Q: The target is a bacterial DUF411 domain-containing protein with this sequence: MLVALHASSACQCCHLWARRMEEAGFRIETTFAQDIGAVKREFGVPTALQSCHTALVEGYVVEGHVPASALVRLLTERPSVKGLAVPGMPGGSPGMESAPAEPFDVIAFTTEGATHVFA

The starting design is an 84-residue minibinder: GISGNEQFELMNAYYDAFEKGKLEEFLKKSKLSEKEIKRLIELNKISYEGMRKMEKEGKYSEEEDDRLYDIMLELMKLIVKALQ

Predicted starting complex, target first:
Amino acid sequence: MLVALHASSACQCCHLWARRMEEAGFRIETTFAQDIGAVKREFGVPTALQSCHTALVEGYVVEGHVPASALVRLLTERPSVKGLAVPGMPGGSPGMESAPAEPFDVIAFTTEGATHVFA
Amino acid sequence: GISGNEQFELMNAYYDAFEKGKLEEFLKKSKLSEKEIKRLIELNKISYEGMRKMEKEGKYSEEEDDRLYDIMLELMKLIVKALQ
Repeated sequence: MLVALHASSACQCCHLWARRMEEAGFRIETTFAQDIGAVKREFGVPTALQSCHTALVEGYVVEGHVPASALVRLLTERPSVKGLAVPGMPGGSPGMESAPAEPFDVIAFTTEGATHVFA
Repeated sequence: GISGNEQFELMNAYYDAFEKGKLEEFLKKSKLSEKEIKRLIELNKISYEGMRKMEKEGKYSEEEDDRLYDIMLELMKLIVKALQ
């Protein structure tokens, strides 16, 4: 399963996230963007949900440090959403394990901007 | 602790300082020792050069990727410490 990752070339946490996805069986192809904000605008990532990197997986937008389990569930259930996000960079999320752990939600969002907790 | 949004904003400040050539000045305001600052700057250069090589040449060999990953883990620990 191909994950098309868009990230800044300075972003090591994005690479750490990519390794977690590879360990779960995903194949990562990275595109380094000079303006990651433009990528997020193009793919319709709501401002309130933004993180350091943006991925595309089988037509879904996956924003930030989304756990592999949530991604597997997304691709199994195929809900009618635009994508999933983990806003910001919560400590303990995949790729942010060096930061103190905190609870975080995985948020589903639609093209119209509606959101709900997915995981 | 700090929220995920606060963590994101602090990481962005770190990246901005690096891009402007002001990373050492930025880190001197942190609780890192001089030894830790020198180490962080060294790892950041290796990490950045490694990611740029990936951009130019595509995916690394497994050995190169593992080495870069270990560098990024150590680097991330230092960055998180600097931002606390």

Where do they meet?

A: Binder helix 1 lies against target loops carrying A10 and C11, Q50 to C52, and G88 to M96. Helix 3 covers target S9 and F32. Helix 4 runs along the target helix bearing Q12, H15, L16 and R19, and reaches S98 and A99. All structures and binding changes here come from computation, not experiment.

Q: What does K77Y/Q84I do to the binder?

A: It is predicted to destabilize the complex greatly. Position 77, in helix 4, only grazes target S98 with either side chain, and the terminal residue 84 loses a faint contact with target P100. Binder Q7 also trades packing for hydrogen bonds, but these changes hardly explain so large a loss.

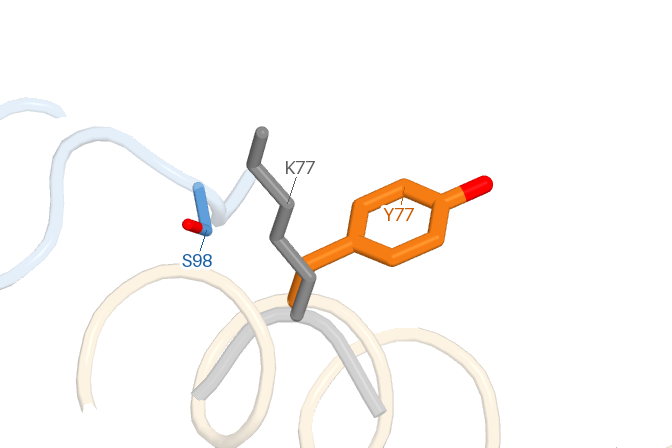
K77Y is shown near target S98, with the old side chain in gray, the new one in orange and target residues in blue. These views use one predicted model apiece and draw its polar contacts as dashes; the discussion ignores those that don't recur across predictions.

Q: And G4A, in helix 1?

A: The predicted effect is negative. Alanine keeps glycine's backbone hydrogen bond with target M89 and adds packing on P90, but loses the bond to E102. Binder M51 also shifts from target F32 to Q12.

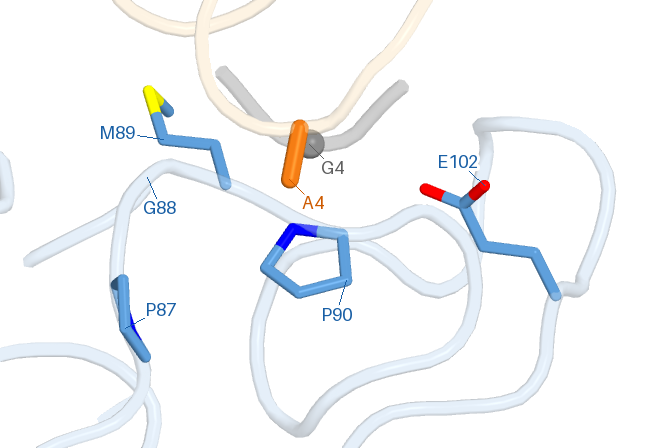
G4A is shown with target P87 to P90 and E102.

Q: How does Y48H fare in helix 3?

A: It is predicted to be deleterious. Tyrosine rests on target S9, which the smaller, more polar histidine hardly reaches, so lost packing is the likely cost.

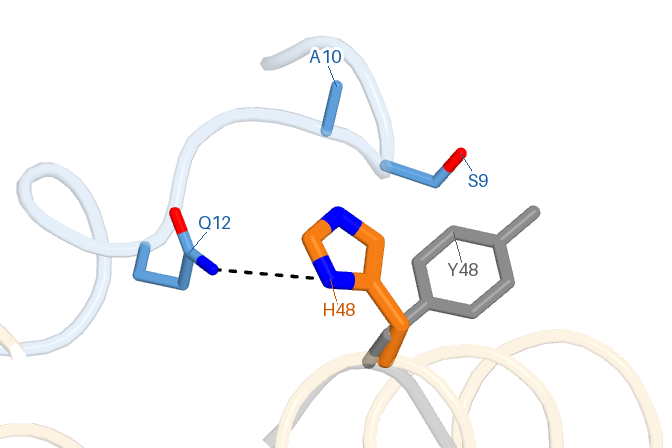
Y48H is shown with target S9, A10 and Q12.

Q: What about Q7W, in helix 1?

A: This mutation is predicted to stabilize the complex. Glutamine lies against target M89 and M96, and tryptophan keeps both while extending to A99. Its broad ring probably suits this nonpolar patch better than an amide does. Q7W is carried forward into the best design so far.

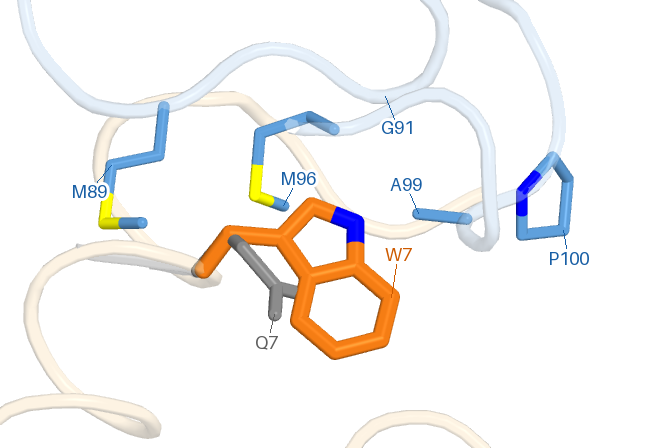
Q7W is shown with target M89, M96, A99 and P100.

Q: What happens with W7V/M72T?

A: The predicted effect is strongly negative. Valine holds only target M89, losing M96 and A99. In helix 4, threonine keeps methionine's contacts with target Q12 and L16 but misses H15. Either shortened side chain could contribute.

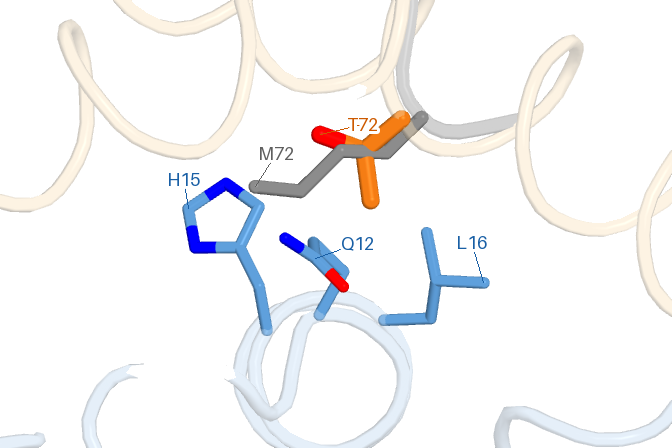
M72T is shown with target Q12, H15 and L16.

Q: And E55K/M76I, in helices 3 and 4?

A: The pair is predicted to destabilize the complex. Position 55 stays on target F32 despite the charge reversal. M76 touches target C13, L16 and M96, whereas the shorter, branched isoleucine reaches only L16. Lost reach is a plausible cause, though the charge may matter too.

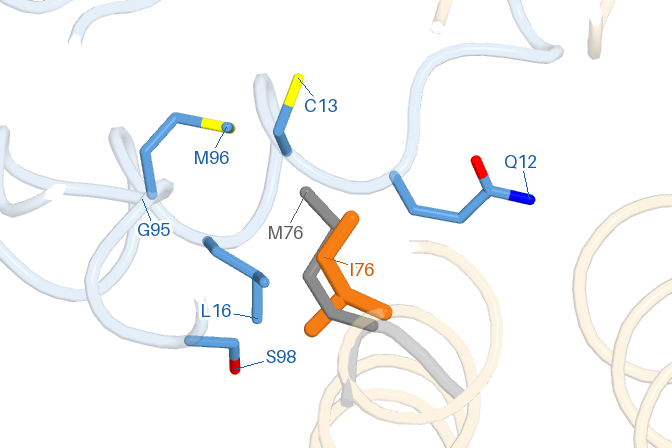
M76I is shown with target C13, L16 and M96.

Q: What does W7L do?

A: It is predicted to be deleterious. Of tryptophan's three target partners, leucine keeps only M96, suggesting that the site needs size as well as hydrophobicity.

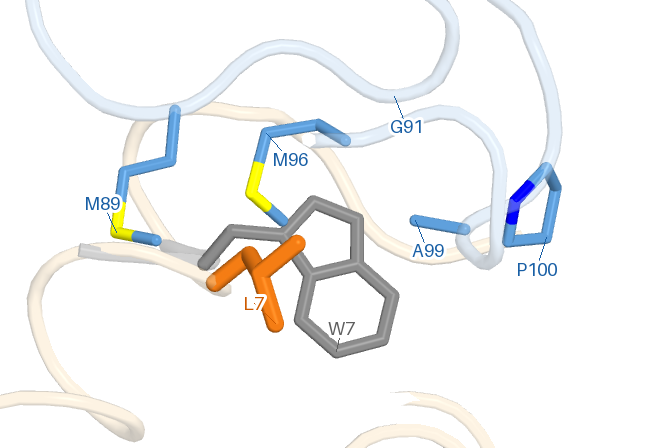
W7L is shown with target M89, M96 and A99.

Q: How about W7Y/F8Y?

A: For this round the predicted effect is negative. Y7 touches the same target residues as tryptophan. Y8 keeps phenylalanine's packing on target S51, C52, G88 and M89, adding Q50 and a hydrogen bond to the S51 backbone. These contacts do not explain the decline, although partly burying hydroxyl groups can be costly.

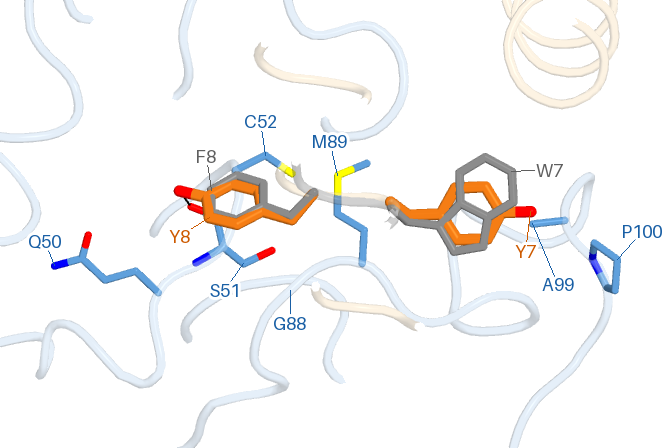
F8Y and W7Y are shown with target Q50 to C52, G88, M89 and A99.

Q: And M76F?

A: It is predicted to be about neutral. Phenylalanine spans target C13, L16 and M96 just as methionine does, consistent with reach mattering here. The best design so far keeps M76.

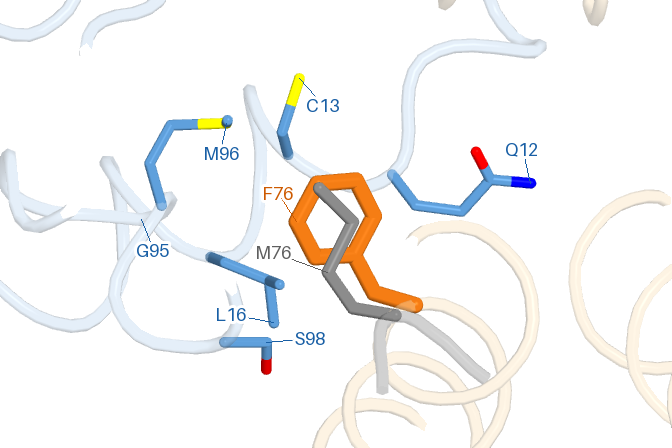
M76F is shown with target C13, L16 and M96.

Q: What comes of G4Y?

A: A large destabilization of the complex is predicted. Tyrosine lies against target P87 and P90, and its backbone bonds to E102, but the backbone hydrogen bond with M89 disappears. The ring probably keeps helix 1 from sitting close to that loop.

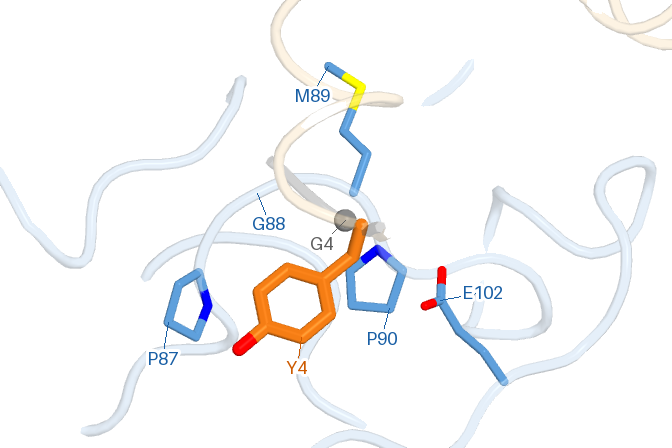
G4Y is shown with target P87 to P90 and E102.

Q: What about E55Q/M72E?

A: Together they are predicted to be deleterious. Q55 still rests on target F32. E72 keeps target Q12 and H15 and forms a hydrogen bond to H15, but leaves L16. A charge beside that leucine may be unfavorable, though neither mutation is isolated.

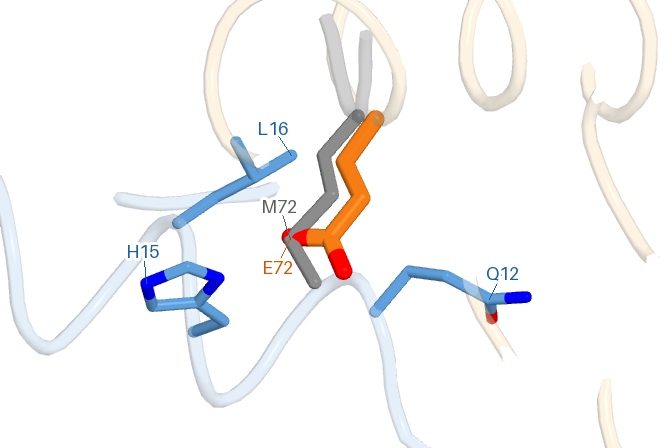
M72E is shown with target Q12, H15 and L16.

Q: And Y15M/M51Y, in helices 1 and 3?

A: The predicted effect is positive. Binder M15 keeps tyrosine's packing on target A10 and C11 but gives up Q12, including a hydrogen bond. Binder Y51 leaves target S9 and stays on H15 and F32, whose rings may favor an aromatic neighbor. Binder E19 also gains a hydrogen bond to target S8 and packing on A10. The credit cannot be divided, and both mutations are carried forward.

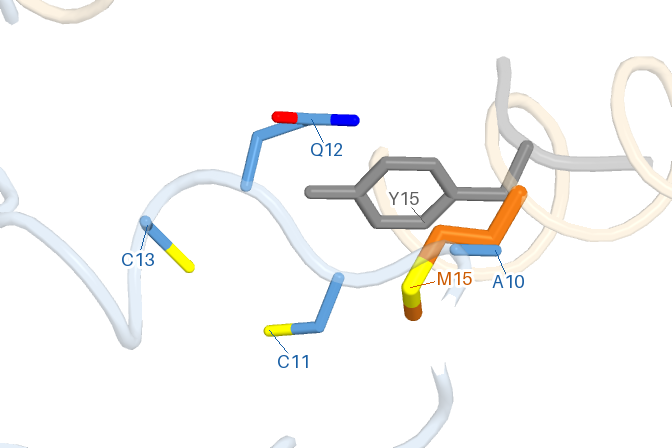
Y15M is shown with target A10 to C13.

Q: What does G4A/M72A do?

A: This pair is predicted to be beneficial, and both join the best design so far. A4 keeps the backbone bond with target M89 and adds packing on G88 and P90. A72 leaves target Q12 and only brushes H15 and L16, while binder L73 picks up L16 and binder K59 gains a salt bridge with target E22.

Removing bulk may let helix 4 settle differently. Since G4A alone is predicted to be deleterious in round 2, the gain could reflect M72A, the combination or the mutations adopted in between.

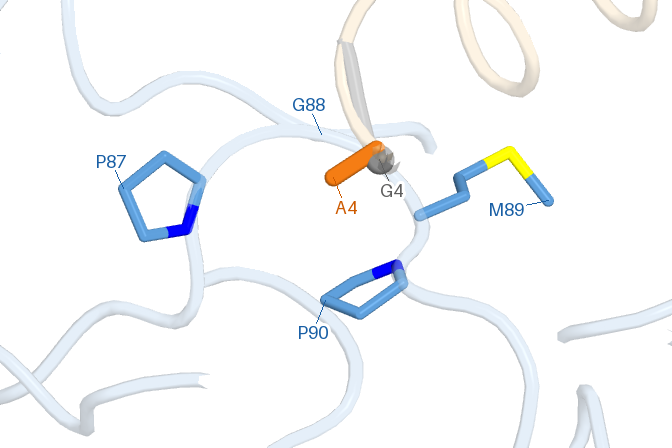
G4A is shown with target P87 to P90.

Q: How does A4V fare?

A: It is predicted to destabilize the complex. Valine touches target P90 and E102 but loses G88 and the backbone bond with M89. As with tyrosine, the side chain seems too large for a close approach.

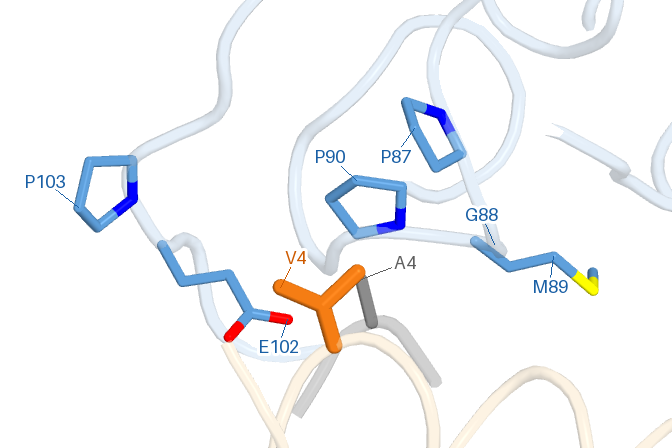
A4V is shown with target P87 to P90 and E102.

Q: And W7S/V80S?

A: The pair is predicted to be highly deleterious. Binder S7 loses target M96 and A99 and scarcely meets M89. In helix 4, S80 keeps valine's contact with target S98 but loses A99. Two small polar residues probably leave this nonpolar patch poorly covered.

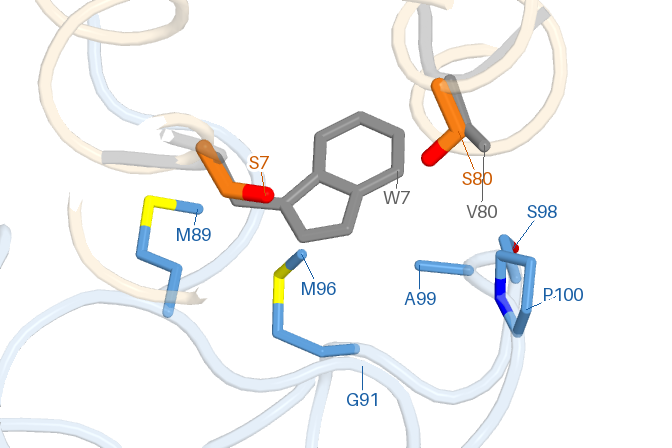
W7S and V80S are shown with target M89, M96, S98 and A99.

Q: What about W7L/Y51M?

A: Here the predicted effect is large and negative. L7 touches target M89 and M96 but misses A99, and binder M51 keeps target F32 but loses H15. The drop exceeds that for W7L alone, hinting that Y51 matters, although the surrounding design differs.

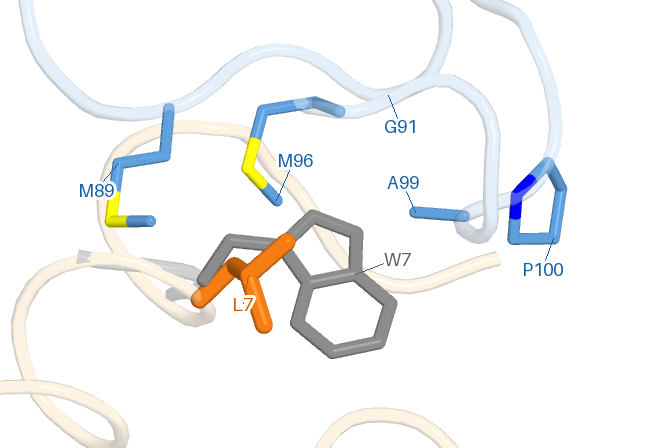
W7L is shown with target M89, M96 and A99.

Q: And F8M/V80N?

A: These mutations are predicted to destabilize the complex. Binder M8 loses target Q50 but keeps phenylalanine's other partners. N80 exchanges packing on target S98 and A99 for a hydrogen bond to S98, which may not repay the lost nonpolar contact. Either could be responsible.

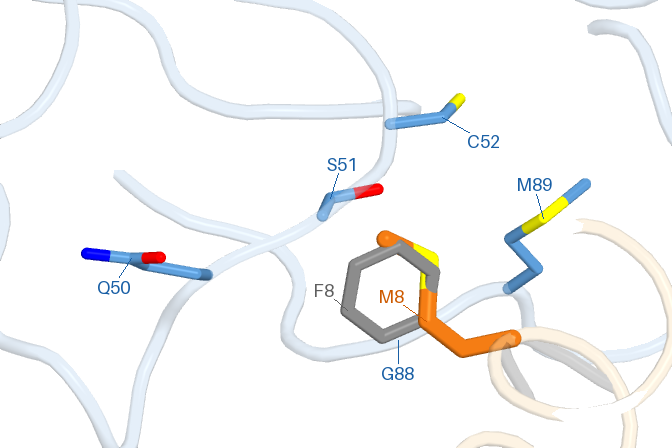
F8M is shown with target Q50 to C52, G88 and M89.

Q: Which design is best overall?

A: The one from round 13, carrying G4A/Q7W/Y15M/M51Y/M72A. It is predicted to stabilize the complex greatly relative to the start, and its interface is modelled with confidence. Its sequence is: GISANEWFELMNAYMDAFEKGKLEEFLKKSKLSEKEIKRLIELNKISYEGYRKMEKEGKYSEEEDDRLYDIALELMKLIVKALQ

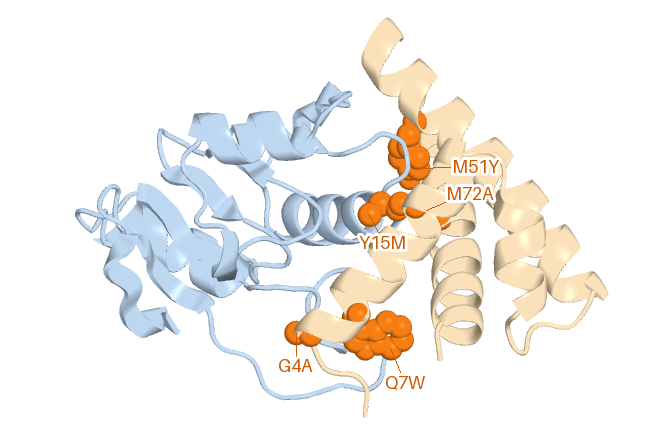
The final complex is shown with the target in pale blue, the binder in pale orange and side chains that differ from the start as orange spheres.

Q: What does this target want from a binder?

A: The predictions favor tryptophan at binder position 7, covering target M89, M96 and A99, and glycine or alanine at 4, preserving the backbone bond with M89. They also favor tyrosine at 48 against target S9, and methionine or phenylalanine at 76, reaching C13 and L16.

With less certainty, because the evidence comes from paired mutations, they favor binder F8, M15, Y51, A72 and V80. Binder D65 and D66 form salt bridges with target R19, and Y69 lies on L16 and bonds to R20, but these positions are never varied.

The predictions argue against bulk at 4 and smaller side chains at 7 or 48, and more tentatively against polar residues at 72 or 80. A new hydrogen bond is no assurance of a predicted gain, especially where it replaces nonpolar packing.